# Designing a nanobody against a type III secretion protein

The target is a type III secretion protein from the Telluria group, possibly just one domain of it.

Target sequence: MAQGEFLDWWFNPSMRSENASPLSRRLAYRLWCAEQGVRPDFPRAFDSGWQQFAGCDAQALLPAARLYGALLAVREGRHGALASLPSGERRWSLATAAIQPLVRLCRPSGDLQCDGLRELACAMEAGFPGMWDRLRLVLPGESAADAGAVLTGFMLRGLVNGAASGAAARRRLRCWGLCLEQADRVRSQGEWQ

Starting nanobody: QVQLQESGGGLVQAGGSLRLTCALSERISSFSRLGWFRQPPGKEREFVASLNVSLGVTHYTDSVKGRFTISRDNAENTLYLQMNSLKTEDTAVYYCAAARSDRGSPGEYKIYWGQGTQVTVSS

A model of the two together, with the target as the first chain:
Amino acid sequence: MAQGEFLDWWFNPSMRSENASPLSRRLAYRLWCAEQGVRPDFPRAFDSGWQQFAGCDAQALLPAARLYGALLAVREGRHGALASLPSGERRWSLATAAIQPLVRLCRPSGDLQCDGLRELACAMEAGFPGMWDRLRLVLPGESAADAGAVLTGFMLRGLVNGAASGAAARRRLRCWGLCLEQADRVRSQGEWQ
Amino acid sequence: QVQLQESGGGLVQAGGSLRLTCALSERISSFSRLGWFRQPPGKEREFVASLNVSLGVTHYTDSVKGRFTISRDNAENTLYLQMNSLKTEDTAVYYCAAARSDRGSPGEYKIYWGQGTQVTVSS
Repeated sequence: MAQGEFLDWWFNPSMRSENASPLSRRLAYRLWCAEQGVRPDFPRAFDSGWQQFAGCDAQALLPAARLYGALLAVREGRHGALASLPSGERRWSLATAAIQPLVRLCRPSGDLQCDGLRELACAMEAGFPGMWDRLRLVLPGESAADAGAVLTGFMLRGLVNGAASGAAARRRLRCWGLCLEQADRVRSQGEWQ
Repeated sequence: QVQLQESGGGLVQAGGSLRLTCALSERISSFSRLGWFRQPPGKEREFVASLNVSLGVTHYTDSVKGRFTISRDNAENTLYLQMNSLKTEDTAVYYCAAARSDRGSPGEYKIYWGQGTQVTVSS
């Protein structure tokens, strides 16, 4: 994604008027942030790899989160949890998890998609503060609330900084890239047919 | 009226390169996915490459992986296909395509096609 497109997503261009003064646009943005519970400022430190989520909607995020939950289930020996997946996703998840030593940040929920969203919220908050503030807004309210409650607990326990960097953090971001790509491959096949 | 116009086709020797260009009449950001298809002589149109507009994720058919690259220029409103290490099997009419969802039916997509450009790879 081009940097200008990312900045447009971050600052929510739907709240901008092309004819408004720069001061009026900044005020409108900050009021929108306050209303939505979004932190308005850029973080001092972040991993730009999380920018790959900018512009995602629920159709992109939910299938990827389900695949990510499946990777965790395989790594944890919970192969029975994959029974509800289409065979292609199950095979992909088994093969991918075999070479991706992914480790869970958050407690499991018993639902693969929910597990993925919980992990996304926590990892994204650690890697790029303010991204989850925005991304949750495109999710179904119940899904966002569940992941948000888990993230709140994660933050209160002081676990965010320990999840921000290192080999495990790079692995989590890598696995999200793989899940987004695979989910998009399946959706692409349906869009061209 | 969405219009797509391909250019850059032609005759090239095996091992050579071509760059196909597709000019779109609407902004790239109005589509969910852009792609290239080809129709070899006597065969049905087949998928070559695609690009998810918002995510930037690309997909390729196996026979072109590592040789072909799909890309875009948002400012010029243009889709590209860079074709390297061309083989005689790549001879086809190449079509650009753009897809977007029907606003009233999120699971339904409308596909817009170009008129095609001929690529001929000689031995």

The site centers on a helical stretch of the target that includes L180, E181, D184, R185, R187, S188, E191 and W192, with E5 and the loop around G55 nearby. At the start, nanobody R33 forms salt bridges with target D184 and E191, and several nanobody side chains surround target W192. Numbering is sequential along each chain, with no antibody scheme applied.

Every structure and binding outcome here comes from computation, not experiment. All swaps are in the nanobody, and each mutant is compared with the parent sequence, the best design so far.

## CDR3 and the end of the helix

Problem: What does A97→Y/Y109→R do in CDR3?

Solution: Predicted affinity decreases sharply. In the parent, A97 lies against target W192 and Y109 hydrogen-bonds to target E191. The mutant has no reliable pose. Arginine could in principle pair with glutamate, while tyrosine may crowd alanine's space, but the two effects cannot be separated.

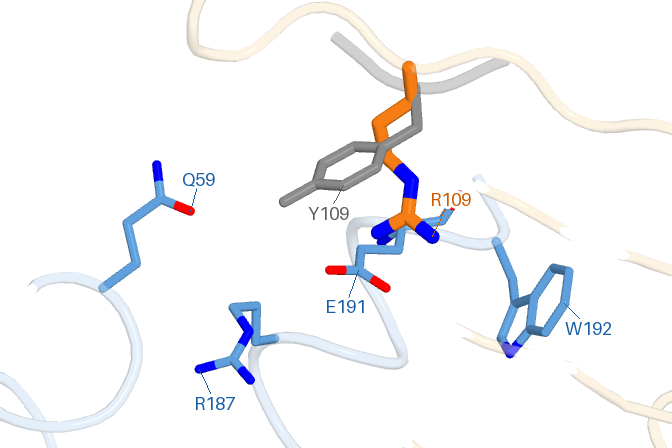
Y109→R on the parent's pose, with the old side chain gray, the new one orange and target R187, E191 and W192 blue. In every panel, a dashed line is a polar contact in that particular model; only those that persist from model to model count as bonds in the text.

Problem: How does the CDR3 swap I111→W fare?

Solution: It is predicted to bind far more weakly. I111 rests on target W192, and with tryptophan there the complex cannot be modelled confidently. The double ring is probably too bulky.

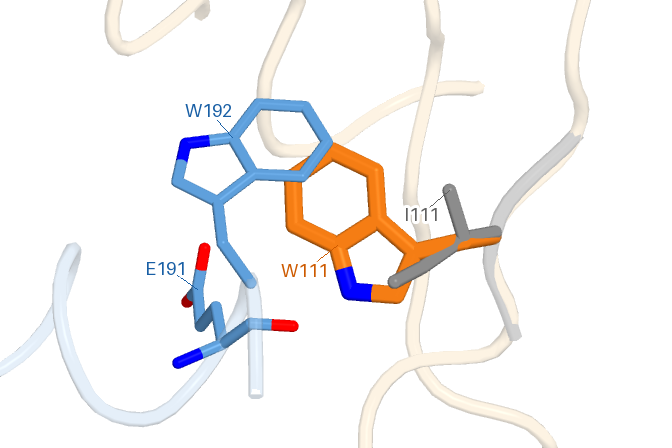
I111→W on the parent's pose, beside target E191 and W192.

## CDR2 and its surroundings

Problem: What follows from V57→I in CDR2?

Solution: Predicted affinity increases greatly, and this mutant becomes the parent sequence. Valine contacts target D184, whereas isoleucine also reaches target L180. The extra carbon likely helps by covering more nonpolar surface.

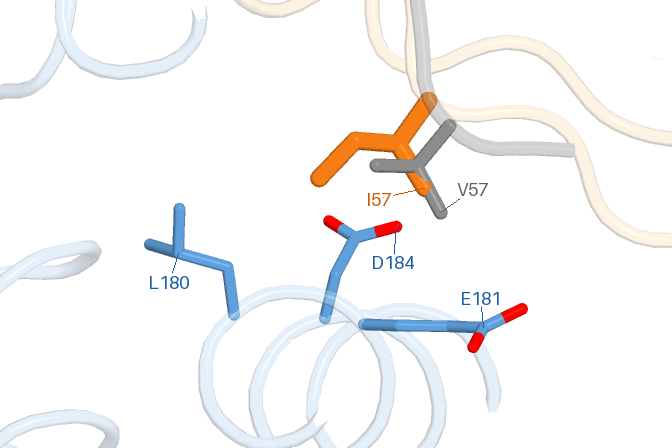
V57→I with target L180, E181 and D184.

Problem: What is the effect of S54→R/Y109→F, spanning CDR2 and CDR3?

Solution: The pair is expected to enhance affinity and is carried forward. S54 only grazes the target, but arginine lies against target G55 and forms a salt bridge with target D57. F109 stays against target E191 without tyrosine's hydrogen bond, and nanobody N74 loses its bond to target E5. The new charge pair is a plausible source of the gain, though neither swap is tested alone here.

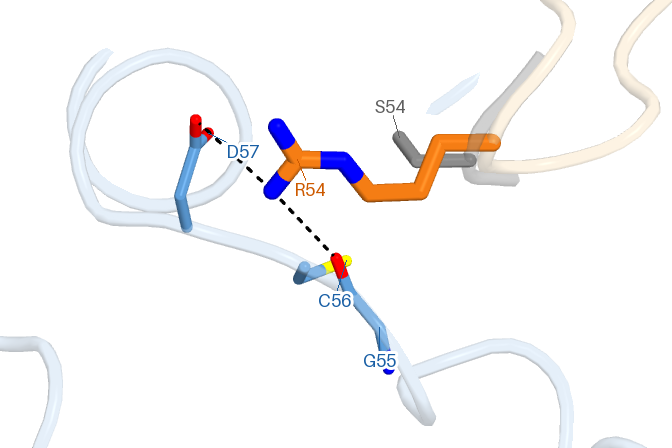
S54→R with target G55, C56 and D57.

Problem: How does CDR2 respond to S50→A/I57→E?

Solution: These swaps are predicted to destabilize the complex severely, and no dependable pose emerges. In the parent, S50 hydrogen-bonds to target S188 and touches target W192. Alanine cannot make that bond, and glutamate at 57 would bring negative charge toward target E181 and D184. Either could contribute.

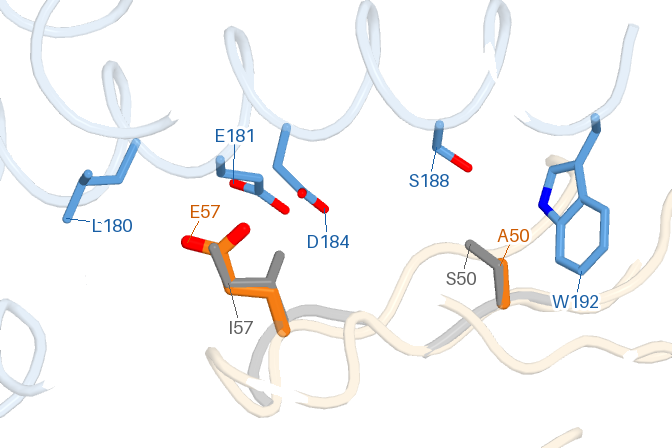
S50→A/I57→E on the parent's pose, with target L180, E181, D184, S188 and W192.

Problem: What about S50→V/R54→Y in the same loop?

Solution: Predicted affinity decreases steeply. Valine replaces the hydroxyl at 50 with a branched nonpolar group, and tyrosine cannot reproduce R54's salt bridge to target D57. With the pose uncertain, their shares of the loss are unknown.

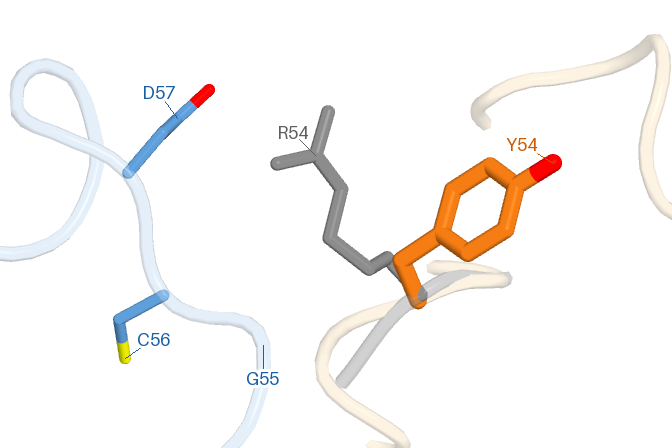
R54→Y on the parent's pose, near target G55, C56 and D57.

Problem: What happens with I57→V/I111→F?

Solution: The mutant is predicted to bind much more weakly, and its placement is unreliable. Returning to valine presumably gives up the contact with target L180, while phenylalanine adds bulk beside target W192.

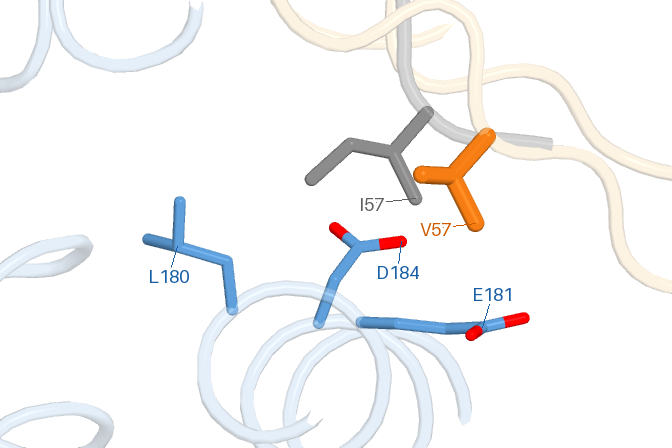
I57→V with target L180, E181 and D184.

## Around the target's E191 and W192

Problem: What does A99→L/P106→Q do in CDR3?

Solution: The pair is predicted to stabilize the complex, giving a new parent sequence. Alanine touches target W192, while leucine spans both W192 and E191. Position 106 makes no lasting target contact before or after. Elsewhere in the nanobody, S32 loses a hydrogen bond to E191 and F47 leaves W192. Fuller packing by leucine may explain the gain, but removing proline could also alter the loop.

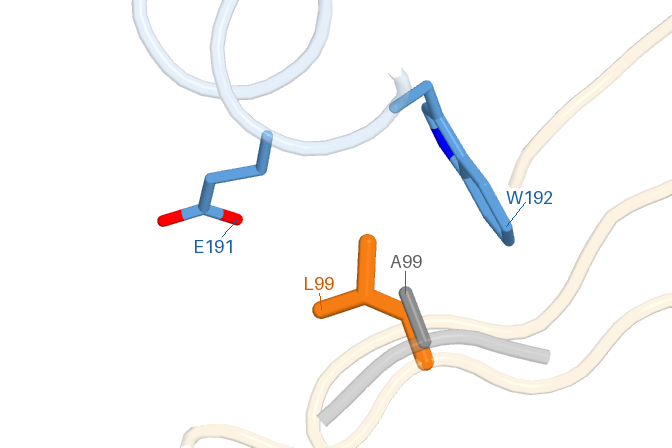
A99→L with target E191 and W192.

Problem: How does F109→E affect the interface?

Solution: Predicted affinity is essentially unchanged, and F109 stays. Glutamate still lies against target E191, now bringing two negative charges close together. The contacts do not explain why this costs so little.

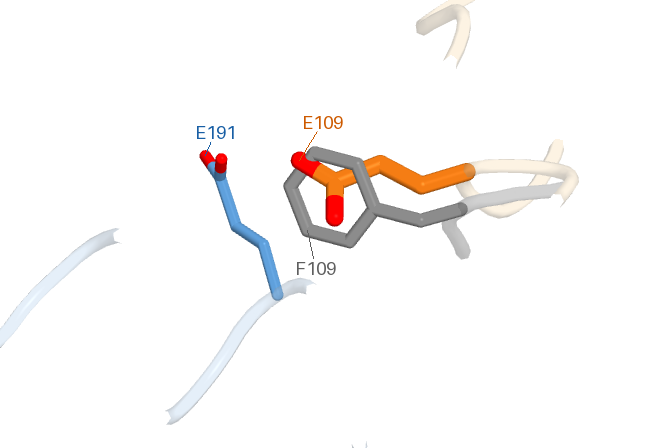
F109→E beside target E191.

Problem: What is the result of S50→M in CDR2?

Solution: It is expected to reduce affinity greatly. Both serine and methionine contact target W192, so the contacts alone give no reason. The longer side chain may fit poorly where serine sits comfortably.

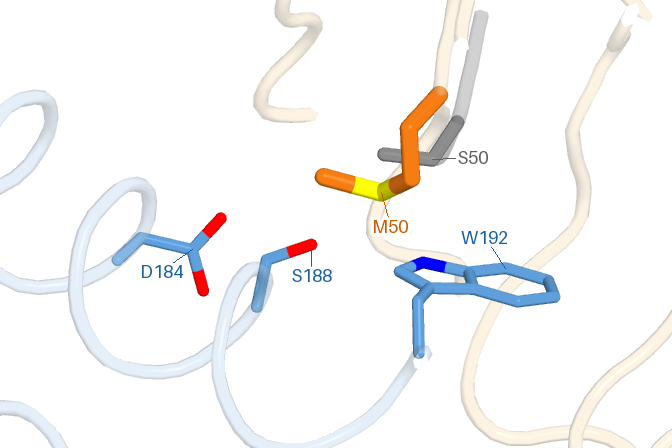
S50→M with target D184, S188 and W192.

Problem: How does T58→D/A97→G fare across CDR2 and CDR3?

Solution: Predicted affinity holds about level, so the parent is retained. Either residue at 58 only brushes target E181. Glycine largely gives up alanine's contact with target W192, but nanobody W113 gains one, and S50 switches from packing against W192 to hydrogen-bonding with it. These adjustments may offset the missing methyl group.

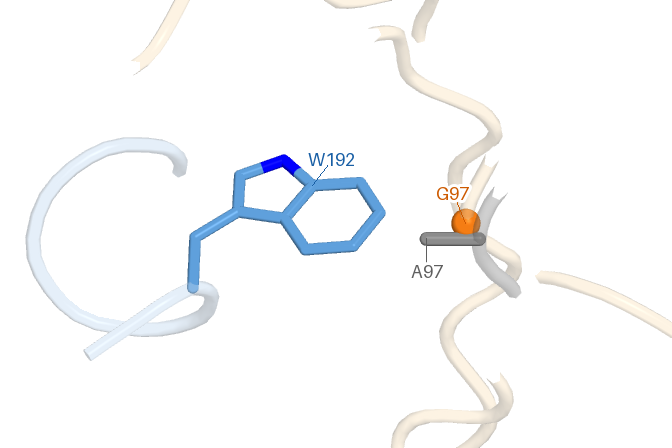
A97→G beside target W192.

Problem: What comes of A98→L/F109→Y in CDR3?

Solution: The mutant is predicted to bind far more weakly and has no trustworthy pose. In the parent, A98 scarcely reaches target W192 and F109 rests on target E191. Leucine might disturb the base of the loop, but this pair alone cannot show which swap matters.

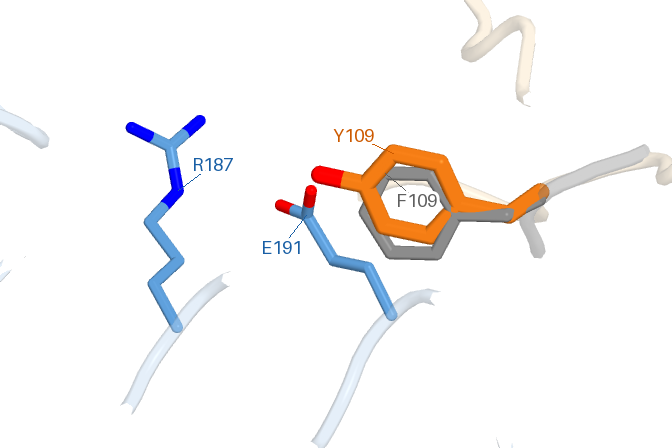
F109→Y on the parent's pose, near target R187 and E191.

Problem: What does I111→V do?

Solution: Predicted affinity barely moves, and I111 is kept. Valine preserves the contact with target W192, suggesting that a slightly smaller branched side chain is enough.

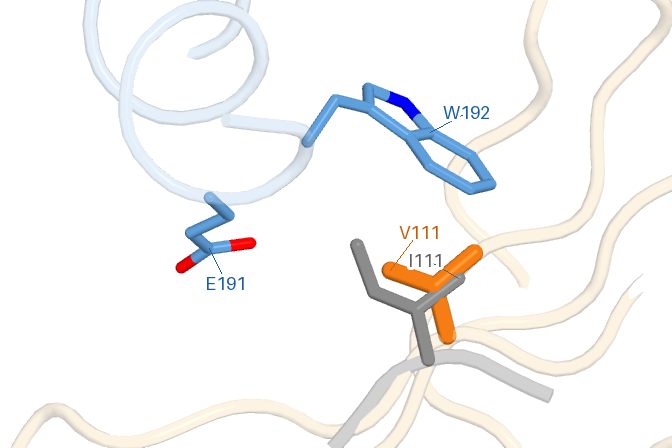
I111→V with target E191 and W192.

## CDR2 and CDR3 along the helix

Problem: How does I57→K/H59→W fare in CDR2?

Solution: A large decrease in affinity is predicted. I57 covers target L180, E181 and D184, whereas lysine only skims target Q52 and D184, forming no salt bridge. W59 keeps histidine's packing against target E181, D184 and R185 and its hydrogen bond to D184, but loses the bond to the R185 backbone. Both losses may matter.

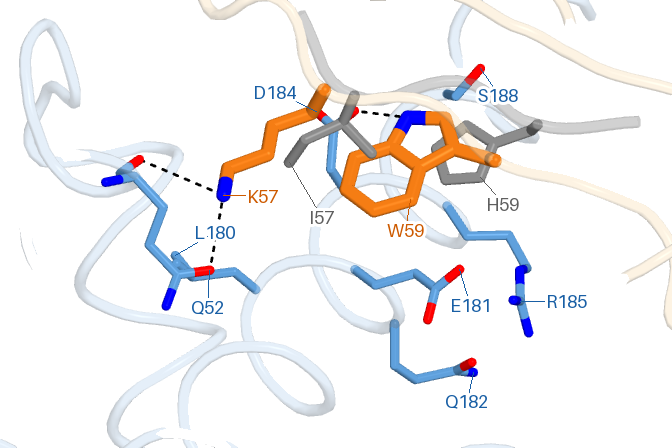
I57→K/H59→W with target Q52, L180, E181, D184 and R185.

Problem: What does F109→Y do by itself?

Solution: Predicted affinity stays about the same, and the parent stands. Either ring lies against target E191, and the hydroxyl adds no hydrogen bond to the target. This points to A98→L as the likely cause of the earlier paired loss.

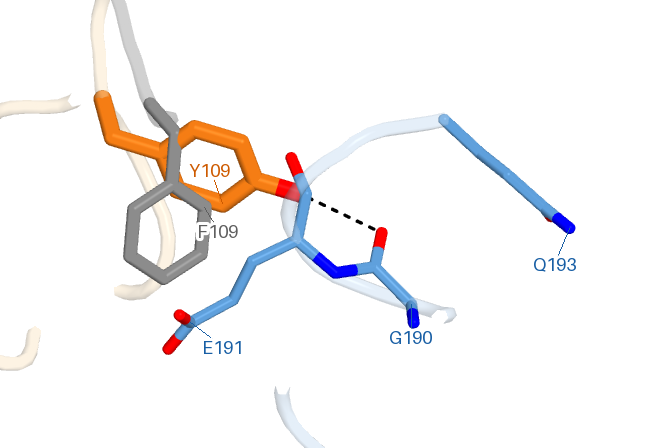
F109→Y with target G190, E191 and Q193.

Problem: What is the effect of I57→F/H59→K?

Solution: The pair is predicted to destabilize the complex greatly. F57 retains isoleucine's three target contacts, but K59 only grazes target R185 and Q189, giving up both of histidine's hydrogen bonds. Nanobody L55 also loses contact with target C56. The contacts cast suspicion on lysine, although phenylalanine is not tested separately.

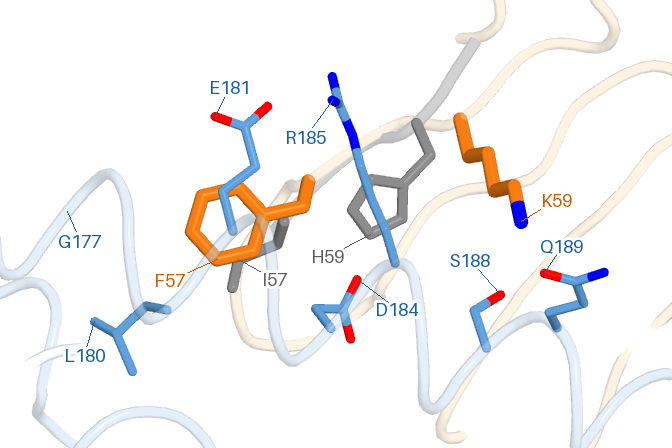
I57→F/H59→K with target L180, E181, D184, R185 and Q189.

Problem: How does I111→F fare alone?

Solution: It is expected to reduce affinity, so I111 remains. Phenylalanine still touches target W192. Together with the tryptophan and valine results, this suggests that compact aliphatic side chains fit here better than aromatic rings.

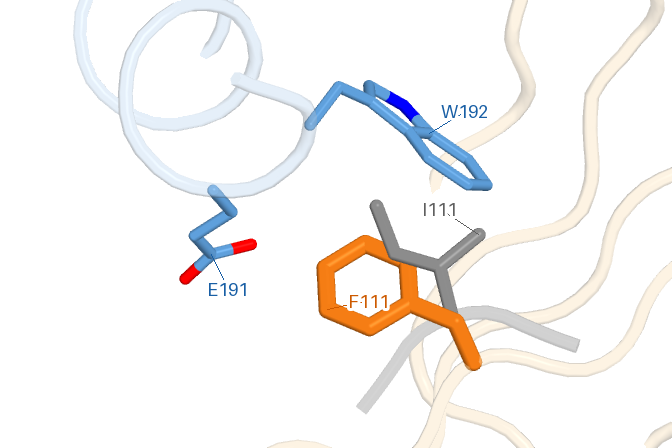
I111→F with target E191 and W192.

## What this target wants from a binder

The best design carries S54→R/V57→I/A99→L/P106→Q/Y109→F. Its interface is modelled with confidence, and it is predicted to bind far more tightly than the starting nanobody.

Final nanobody: QVQLQESGGGLVQAGGSLRLTCALSERISSFSRLGWFRQPPGKEREFVASLNVRLGITHYTDSVKGRFTISRDNAENTLYLQMNSLKTEDTAVYYCAALRSDRGSQGEFKIYWGQGTQVTVSS

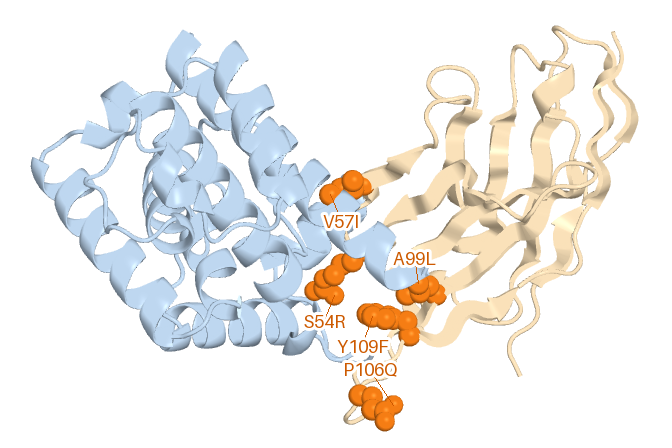
The final complex, with the target pale blue, the nanobody pale orange and the changed side chains as orange spheres.

The predictions favor close, mostly nonpolar packing around target W192, supplied by nanobody F37, S50, A97, L99 and I111. They favor a small serine at 50, isoleucine or valine at 111, and leucine at 99, though that leucine is tested only in a pair. Position 109 is permissive, accepting phenylalanine, tyrosine or glutamate.

Along the helix, the clearest predicted gain comes from isoleucine at nanobody position 57, which reaches target L180. Beside it, H59 hydrogen-bonds to target D184 and the R185 backbone. Nanobody R33 and N52, never varied, provide further polar contacts to D184, with R33 also pairing with E191. At the edge, nanobody R54 and L55 meet the target's G55 loop, although R54's salt bridge is absent from the final model. Framework residues R72 and N74 engage target E5.

The predictions argue against methionine at nanobody position 50 and aromatic rings at 111. On the weaker evidence of paired swaps, they also disfavor bulk at 97 or 98, charge at 57, and replacing H59.